Target, a conjugal transfer protein from Streptococcus mitis: MRTENIVVDLEKTLGEKIIVNRMGVNTFNNRGTIVEKGSFIEVCLLDKARDTLMVYLPKISFEELSSVIKVDDYVQFFGIKFCEYKTDKTQSYARAESVDVYA

Starting minibinder: GLEYYIDKNGNLKFKPKKLPEGTIDSVLAFLKKNVPDFDVDALLDTYDVLSAQPVIDEDDDYMLQLLVRDKKTGIYYQMNPYLYPDQ

Predicted structure:
Amino acid sequence: MRTENIVVDLEKTLGEKIIVNRMGVNTFNNRGTIVEKGSFIEVCLLDKARDTLMVYLPKISFEELSSVIKVDDYVQFFGIKFCEYKTDKTQSYARAESVDVYA
Amino acid sequence: GLEYYIDKNGNLKFKPKKLPEGTIDSVLAFLKKNVPDFDVDALLDTYDVLSAQPVIDEDDDYMLQLLVRDKKTGIYYQMNPYLYPDQ
Repeated sequence: MRTENIVVDLEKTLGEKIIVNRMGVNTFNNRGTIVEKGSFIEVCLLDKARDTLMVYLPKISFEELSSVIKVDDYVQFFGIKFCEYKTDKTQSYARAESVDVYA
Repeated sequence: GLEYYIDKNGNLKFKPKKLPEGTIDSVLAFLKKNVPDFDVDALLDTYDVLSAQPVIDEDDDYMLQLLVRDKKTGIYYQMNPYLYPDQ
């Protein structure tokens, strides 16, 4: 099958009710130097038995994120891509370009 | 233990010879012993460690990922130390 014919159904994967559980700063430590690489949101998927998903936002600082989003907000993601944890392939995380409140 | 490998782009990288368990104690002990530039004692002075696990990202980079919360501010940080033995 051509890869371009694969479509991820976001509504079936994430459900409609995606609530912010935690949010914070994503950092890397390179030989003692701490570098900020955007932010993260841990969400609770209310339509998926309250499963959790880590969503990284490499282009959005925590300062920017926290000015728009707070804990317990309902949200939607734009430009989301799912990745497996290769150390535990039963678990997945995601990266997204942006996020907004979804009322 | 760390061992080196060459990634698909020709870059020198390091991985654990044996992945530590996904527990706070196991990951912090590994970092203290094998990654000297990541100051575990300083981390524990400033942050509460909430979880720790080995991860391999989509670019095959090995990391020992920590979720922490600043004791003073309550801000959460995901910390990803690169695994360099620093010779």

All structures and binding effects described here were computed, not measured.

## Step 1: Positions 57, 67 and 86

With D57N, L67I and D86S, the design ranked lower than the starting binder, which remained the incumbent. Leu67 had rested against target Phe40, whereas the beta-branched Ile67 met target Met54. Position 57 stayed peripheral, and position 86 had no lasting contact either way. Binder Asp37 and Phe38 also let go of target Arg31 and Asn29, so the cost could not be pinned on one edit.

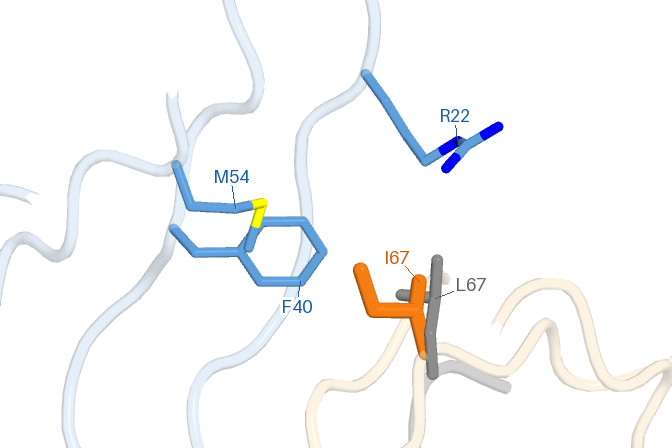
L67I beside target Arg22, Phe40 and Met54, with the old side chain gray, the new one orange and target residues blue. Only one of the repeated predictions is pictured each time, with dashes for its possible hydrogen bonds; only those that persist from model to model count as bonds in the text.

## Step 2: Positions 57, 67 and 76

D57I, L67R and Y76Q together scored below the incumbent. Ile57 reached target Tyr85, but Arg67 gave up leucine's contact with target Phe40 and put a positive charge near target Arg22, a plausible source of repulsion. Gln76 kept tyrosine's backbone pairing with target Val25 while losing its contact with Arg22.

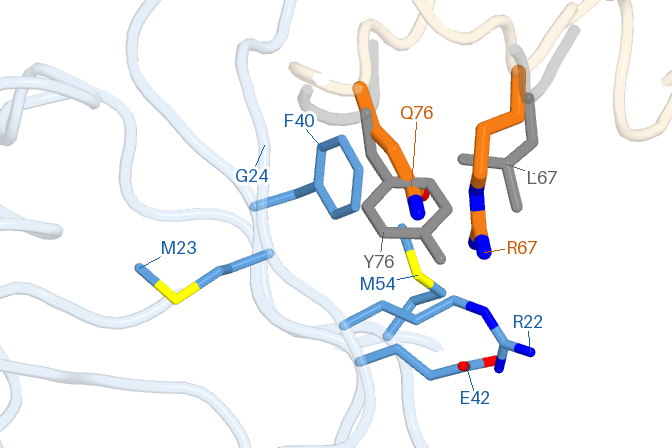
Y76Q and L67R among target Arg22, Met23, Gly24, Phe40, Glu42 and Met54.

## Step 3: Positions 37, 75 and 80

The combination of D37V, I75W and N80Y was predicted to bind more weakly. Asn80, on the binder strand that paired with the target, had made backbone hydrogen bonds with target Thr27 and Asn29, bonded to Asn26 and lain against Phe28. Tyr80 exchanged all of this for hydrogen bonds to target Tyr56 and Tyr85, suggesting that the large ring disturbed the pairing. Val37 lost aspartate's contact with target Arg31, while Trp75 spread from target Phe62 onto Val25 and Glu63.

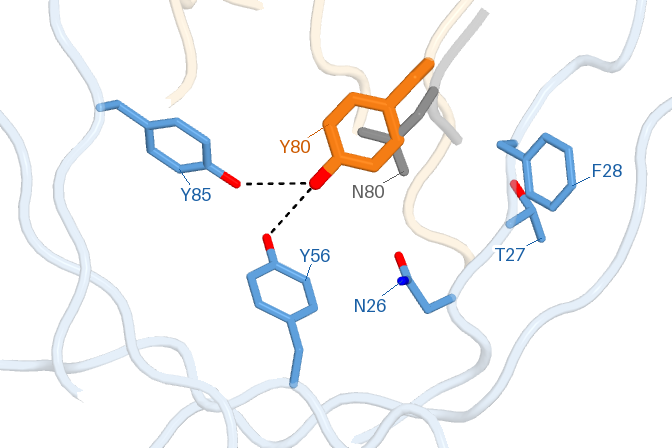
N80Y with target Asn26, Thr27, Phe28, Tyr56 and Tyr85.

## Step 4: Positions 53, 55 and 56

Q53I, V55Q and I56H ranked far lower than the incumbent. All lay on the binder strand facing the target's Tyr85 to Thr87 loop. Ile53 lost a faint touch on Tyr85, Gln55 still leaned on that ring as valine had, and His56 kept isoleucine's contact with Lys86 but not with Thr87. Polar replacements at 55 and 56 may have covered the loop less well, though these modest changes did not fully explain so large a drop.

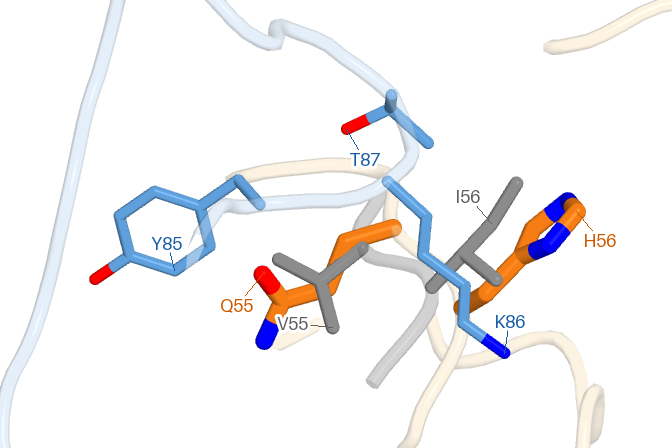
I56H and V55Q next to target Tyr85, Lys86 and Thr87.

## Step 5: Positions 53, 63 and 76

A design carrying Q53K, M63Q and Y76S scored about level with the incumbent and was not kept. Lys53 settled against target Tyr85, while Gln63 lost methionine's contact with target Phe28. Ser76 preserved the backbone pairing with target Val25 and still touched Arg22. Either the ring at 76 was dispensable or gains and losses cancelled.

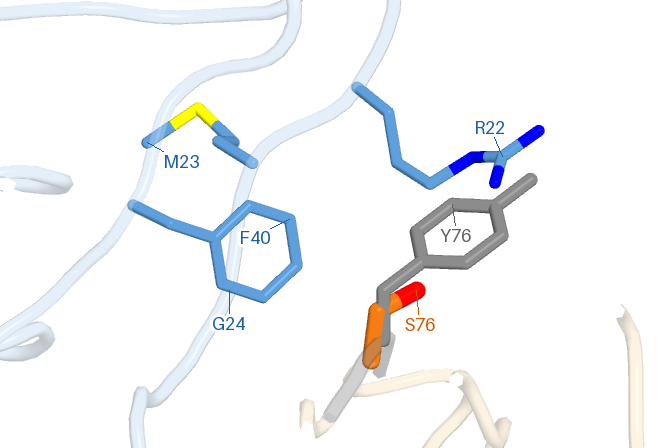
Y76S near target Arg22, Met23, Gly24 and Phe40.

## Step 6: Position 54

P54L alone was expected to hurt binding. The backbone of Pro54 had hydrogen-bonded to target Thr87, which Leu54 only brushed. That bond had also vanished in step 5 without a net penalty, so the likelier inference was that proline's rigid ring helped shape this binder strand.

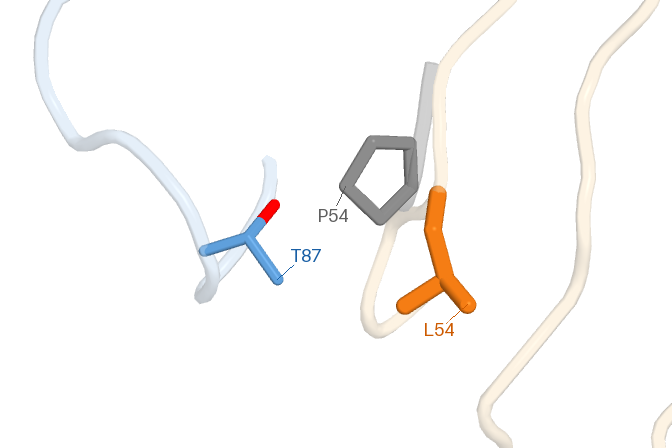
P54L beside target Thr87.

## Step 7: Positions 54, 58 and 80

With P54M, E58D and N80D, the design was expected to be a much weaker binder. Met54, like leucine, lost the bond to target Thr87. The shorter Asp58 did not make glutamate's salt bridges with target Lys81 and Arg95. Asp80 retained target Phe28 and the backbone pairing with Asn29 but lost the bonds to Asn26 and Thr27, perhaps because a carboxylate cannot donate hydrogen bonds as an amide does. Binder Tyr82 also came unpaired from Asn29. Any of the edits could have contributed.

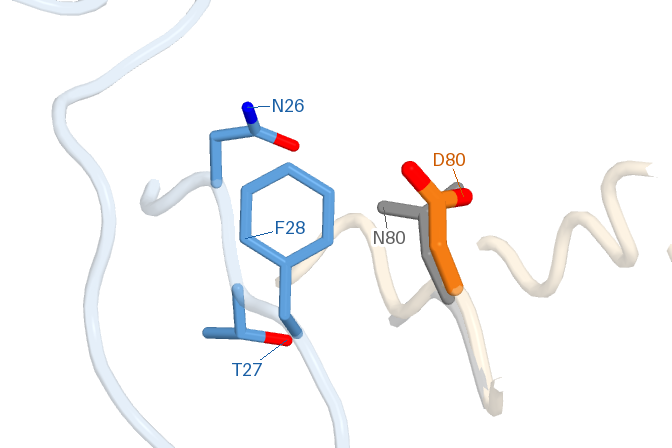
N80D with target Asn26, Thr27 and Phe28.

## Step 8: Position 79

M79K left the ranking essentially unchanged, and the incumbent stayed. Methionine and lysine each only grazed target Thr27. Side chains alternate sides along a strand, and this one probably pointed away from the face engaged by binder Gln78 and Asn80.

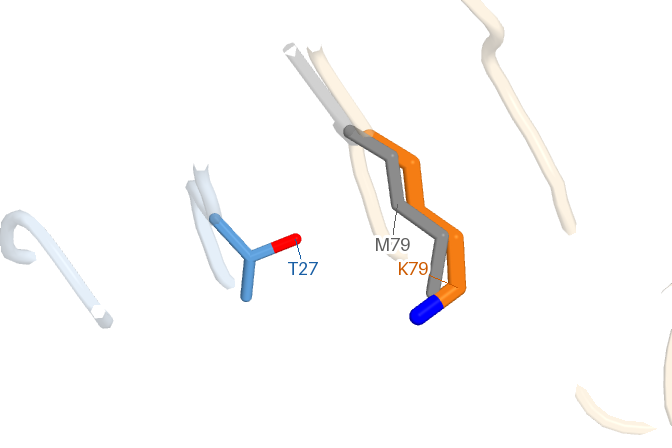
M79K beside target Thr27.

## Step 9: Position 78

Q78N scored on a par with the incumbent and was set aside. The shorter amide kept the backbone bonds with target Val25 and Thr27 and the contact with Phe40, trading glutamine's reach to target Tyr56 for a hydrogen bond to Asn26. Either amide appeared to suit the strand pairing.

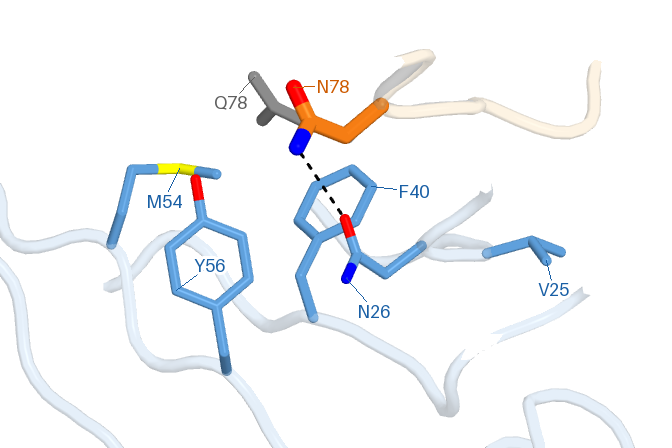
Q78N among target Val25, Asn26, Phe40, Met54 and Tyr56.

## Step 10: Position 82

The single edit Y82K was predicted to bind more weakly. Tyr82 had lain against target Phe28 and Asn30 and paired its backbone with Asn29, whereas Lys82 held no persistent contact. A charged side chain that prefers water was probably a poor partner for Phe28, letting this end of the strand come loose.

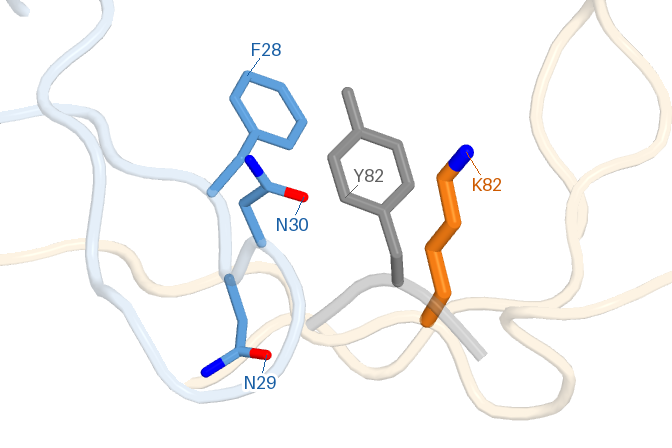
Y82K with target Phe28, Asn29 and Asn30.

## Step 11: Position 81

P81V ranked higher and became the incumbent. Pro81 had only skimmed target Asn29, while Val81 sat against it. Valine favors strand geometry and restores the backbone NH that proline lacks, which may have steadied the pairing strand. Elsewhere, binder Tyr76 reached target Phe40, binder Gln65 bonded to target Tyr85, and binder Pro54 lost its bond to target Thr87.

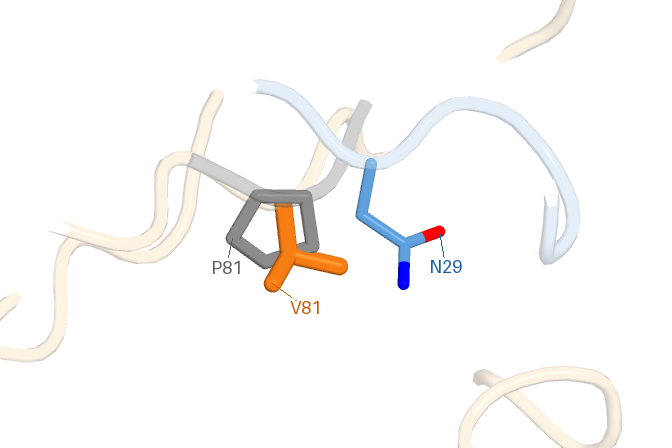
P81V beside target Asn29.

## Step 12: Position 76

On the Val81 background, Y76Q was expected neither to help nor to hurt appreciably, and was not adopted. Gln76 lost tyrosine's contact with target Phe40 but stayed against Arg22, added a hydrogen bond to it and kept the backbone pairing with Val25. This suggested that the loss in step 2 had come mainly from the other edits.

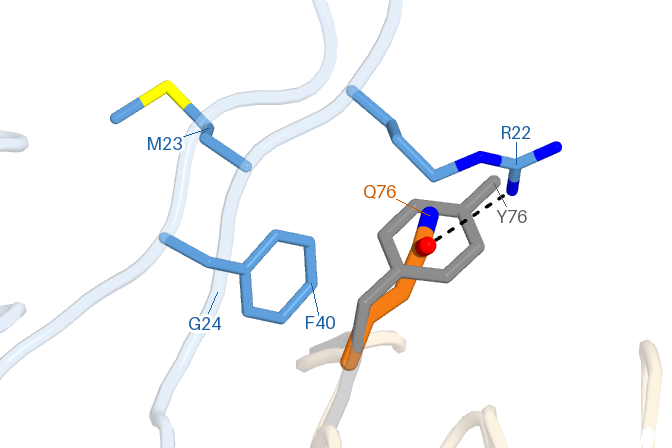
Y76Q near target Arg22, Met23, Gly24 and Phe40.

## Step 13: Positions 76, 79 and 82

Y76E, M79I and Y82M together scored above the incumbent and were carried forward. Glu76 gave up target Phe40 but formed a salt bridge with Arg22, still pairing with Val25. Ile79 lightly touched target Thr27 and Asn29. Unlike lysine, the nonpolar Met82 preserved tyrosine's contacts with target Phe28, Asn29 and Asn30. Binder Tyr84 gained a hydrogen bond to Asn30, although binder Arg69 now lay near the similarly charged Arg22. The salt bridge was an attractive explanation, but no variant isolated it.

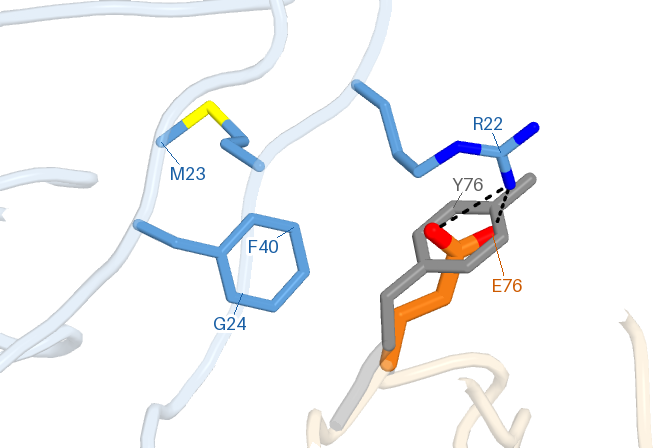
Y76E near target Arg22, Met23, Gly24 and Phe40.

## Step 14: Positions 37, 57 and 78

D37E, D57F and Q78W were predicted to weaken binding greatly. Gln78 had paired with target Val25 and Thr27 and touched Phe40 and Tyr56. Trp78 paired instead with Met23 and Val25, leaned on Arg22 and Met54, and bonded to Glu42. Phe57, replacing a peripheral aspartate, reached target Phe40, Tyr85 and Tyr93, and Glu37 moved from target Arg31 to Asn29, Gly32 and Ile34. The strand pairing had apparently slipped out of register, possibly to make room for the new rings.

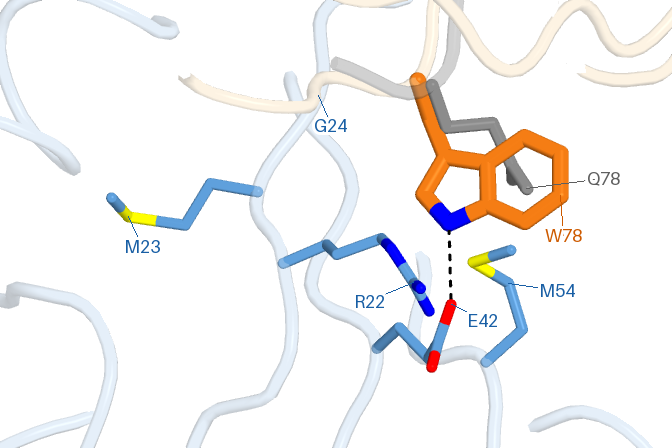
Q78W with target Arg22, Met23, Gly24, Glu42 and Met54, the old binder overlaid on the new pose.

## Step 15: Position 79

I79T by itself scored far below the incumbent. Thr79 formed a hydrogen bond to target Thr27, which isoleucine had merely grazed, while binder Asp86 lost a salt bridge with target Arg31. These contacts did not readily explain the size of the drop. Since lysine had been tolerated in step 8, albeit on an earlier background, polarity alone seemed an unlikely cause. Threonine may have offered too little nonpolar bulk to support the binder's own fold.

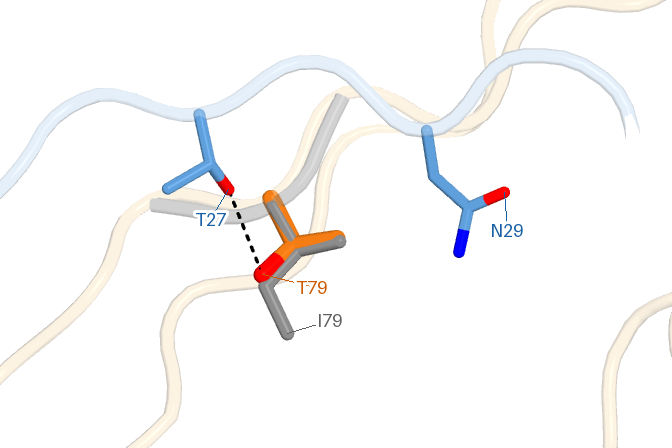
I79T beside target Thr27 and Asn29.

## Step 16: Positions 55, 56 and 58

With V55N, I56L and E58Y, the design ranked lower and was dropped. Asn55 kept valine's contact with target Tyr85 and added a bond to the Lys86 backbone. Leu56 still touched Lys86 but lost isoleucine's backbone pairing with it and the contact with Thr87. Tyr58 lay against target Arg95, whereas glutamate in the incumbent had touched Cys83. As in step 4, replacing the beta-branched pair at 55 and 56 accompanied a loss, though neither was tested alone.

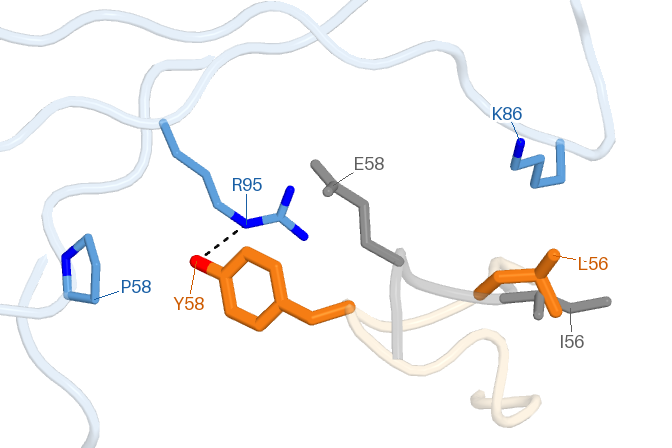
E58Y and I56L with target Pro58, Lys86 and Arg95, the old binder overlaid on the new pose.

## The resulting design

The best design came from step 13 and carried Y76E, M79I, P81V and Y82M. It ranked above the start and had a confidently predicted interface.

Final sequence: GLEYYIDKNGNLKFKPKKLPEGTIDSVLAFLKKNVPDFDVDALLDTYDVLSAQPVIDEDDDYMLQLLVRDKKTGIEYQINVMLYPDQ

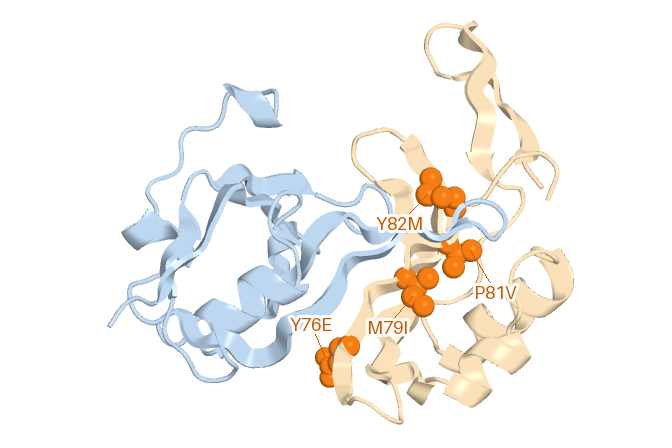
The final complex, with the target pale blue, the binder pale orange and the side chains that differ from the start as orange spheres.

## What the target wants

The predictions favored a binder strand paired through its backbone with target Val25, Thr27 and Asn29, using binder positions 76, 78, 80 and 82. Position 76 accepted varied side chains, and the best design had glutamate there, opposite target Arg22. Position 78 suited either amide, 80 did best as asparagine, and 82 suited tyrosine or methionine against target Phe28. Between them, valine was preferred to proline at 81, and 79 accepted the larger methionine, lysine and isoleucine.

A second patch gripped the target's Tyr85 to Thr87 loop, where the predictions favored keeping binder Pro54 and, less certainly, Val55 and Ile56, with Asp60 salt-bridged to target Lys86. Binder Leu67 against target Phe40 and Ile75 against target Phe62 supplied further nonpolar contact.

The clearest edits to avoid were binder P54L, I79T and Y82K, each predicted to hurt on its own. Bulky aromatics at 78 or 80, aspartate at 80 and arginine at 67 were suspect, but appeared only alongside other edits. New contacts did not appear to compensate when the strand pairing was disturbed.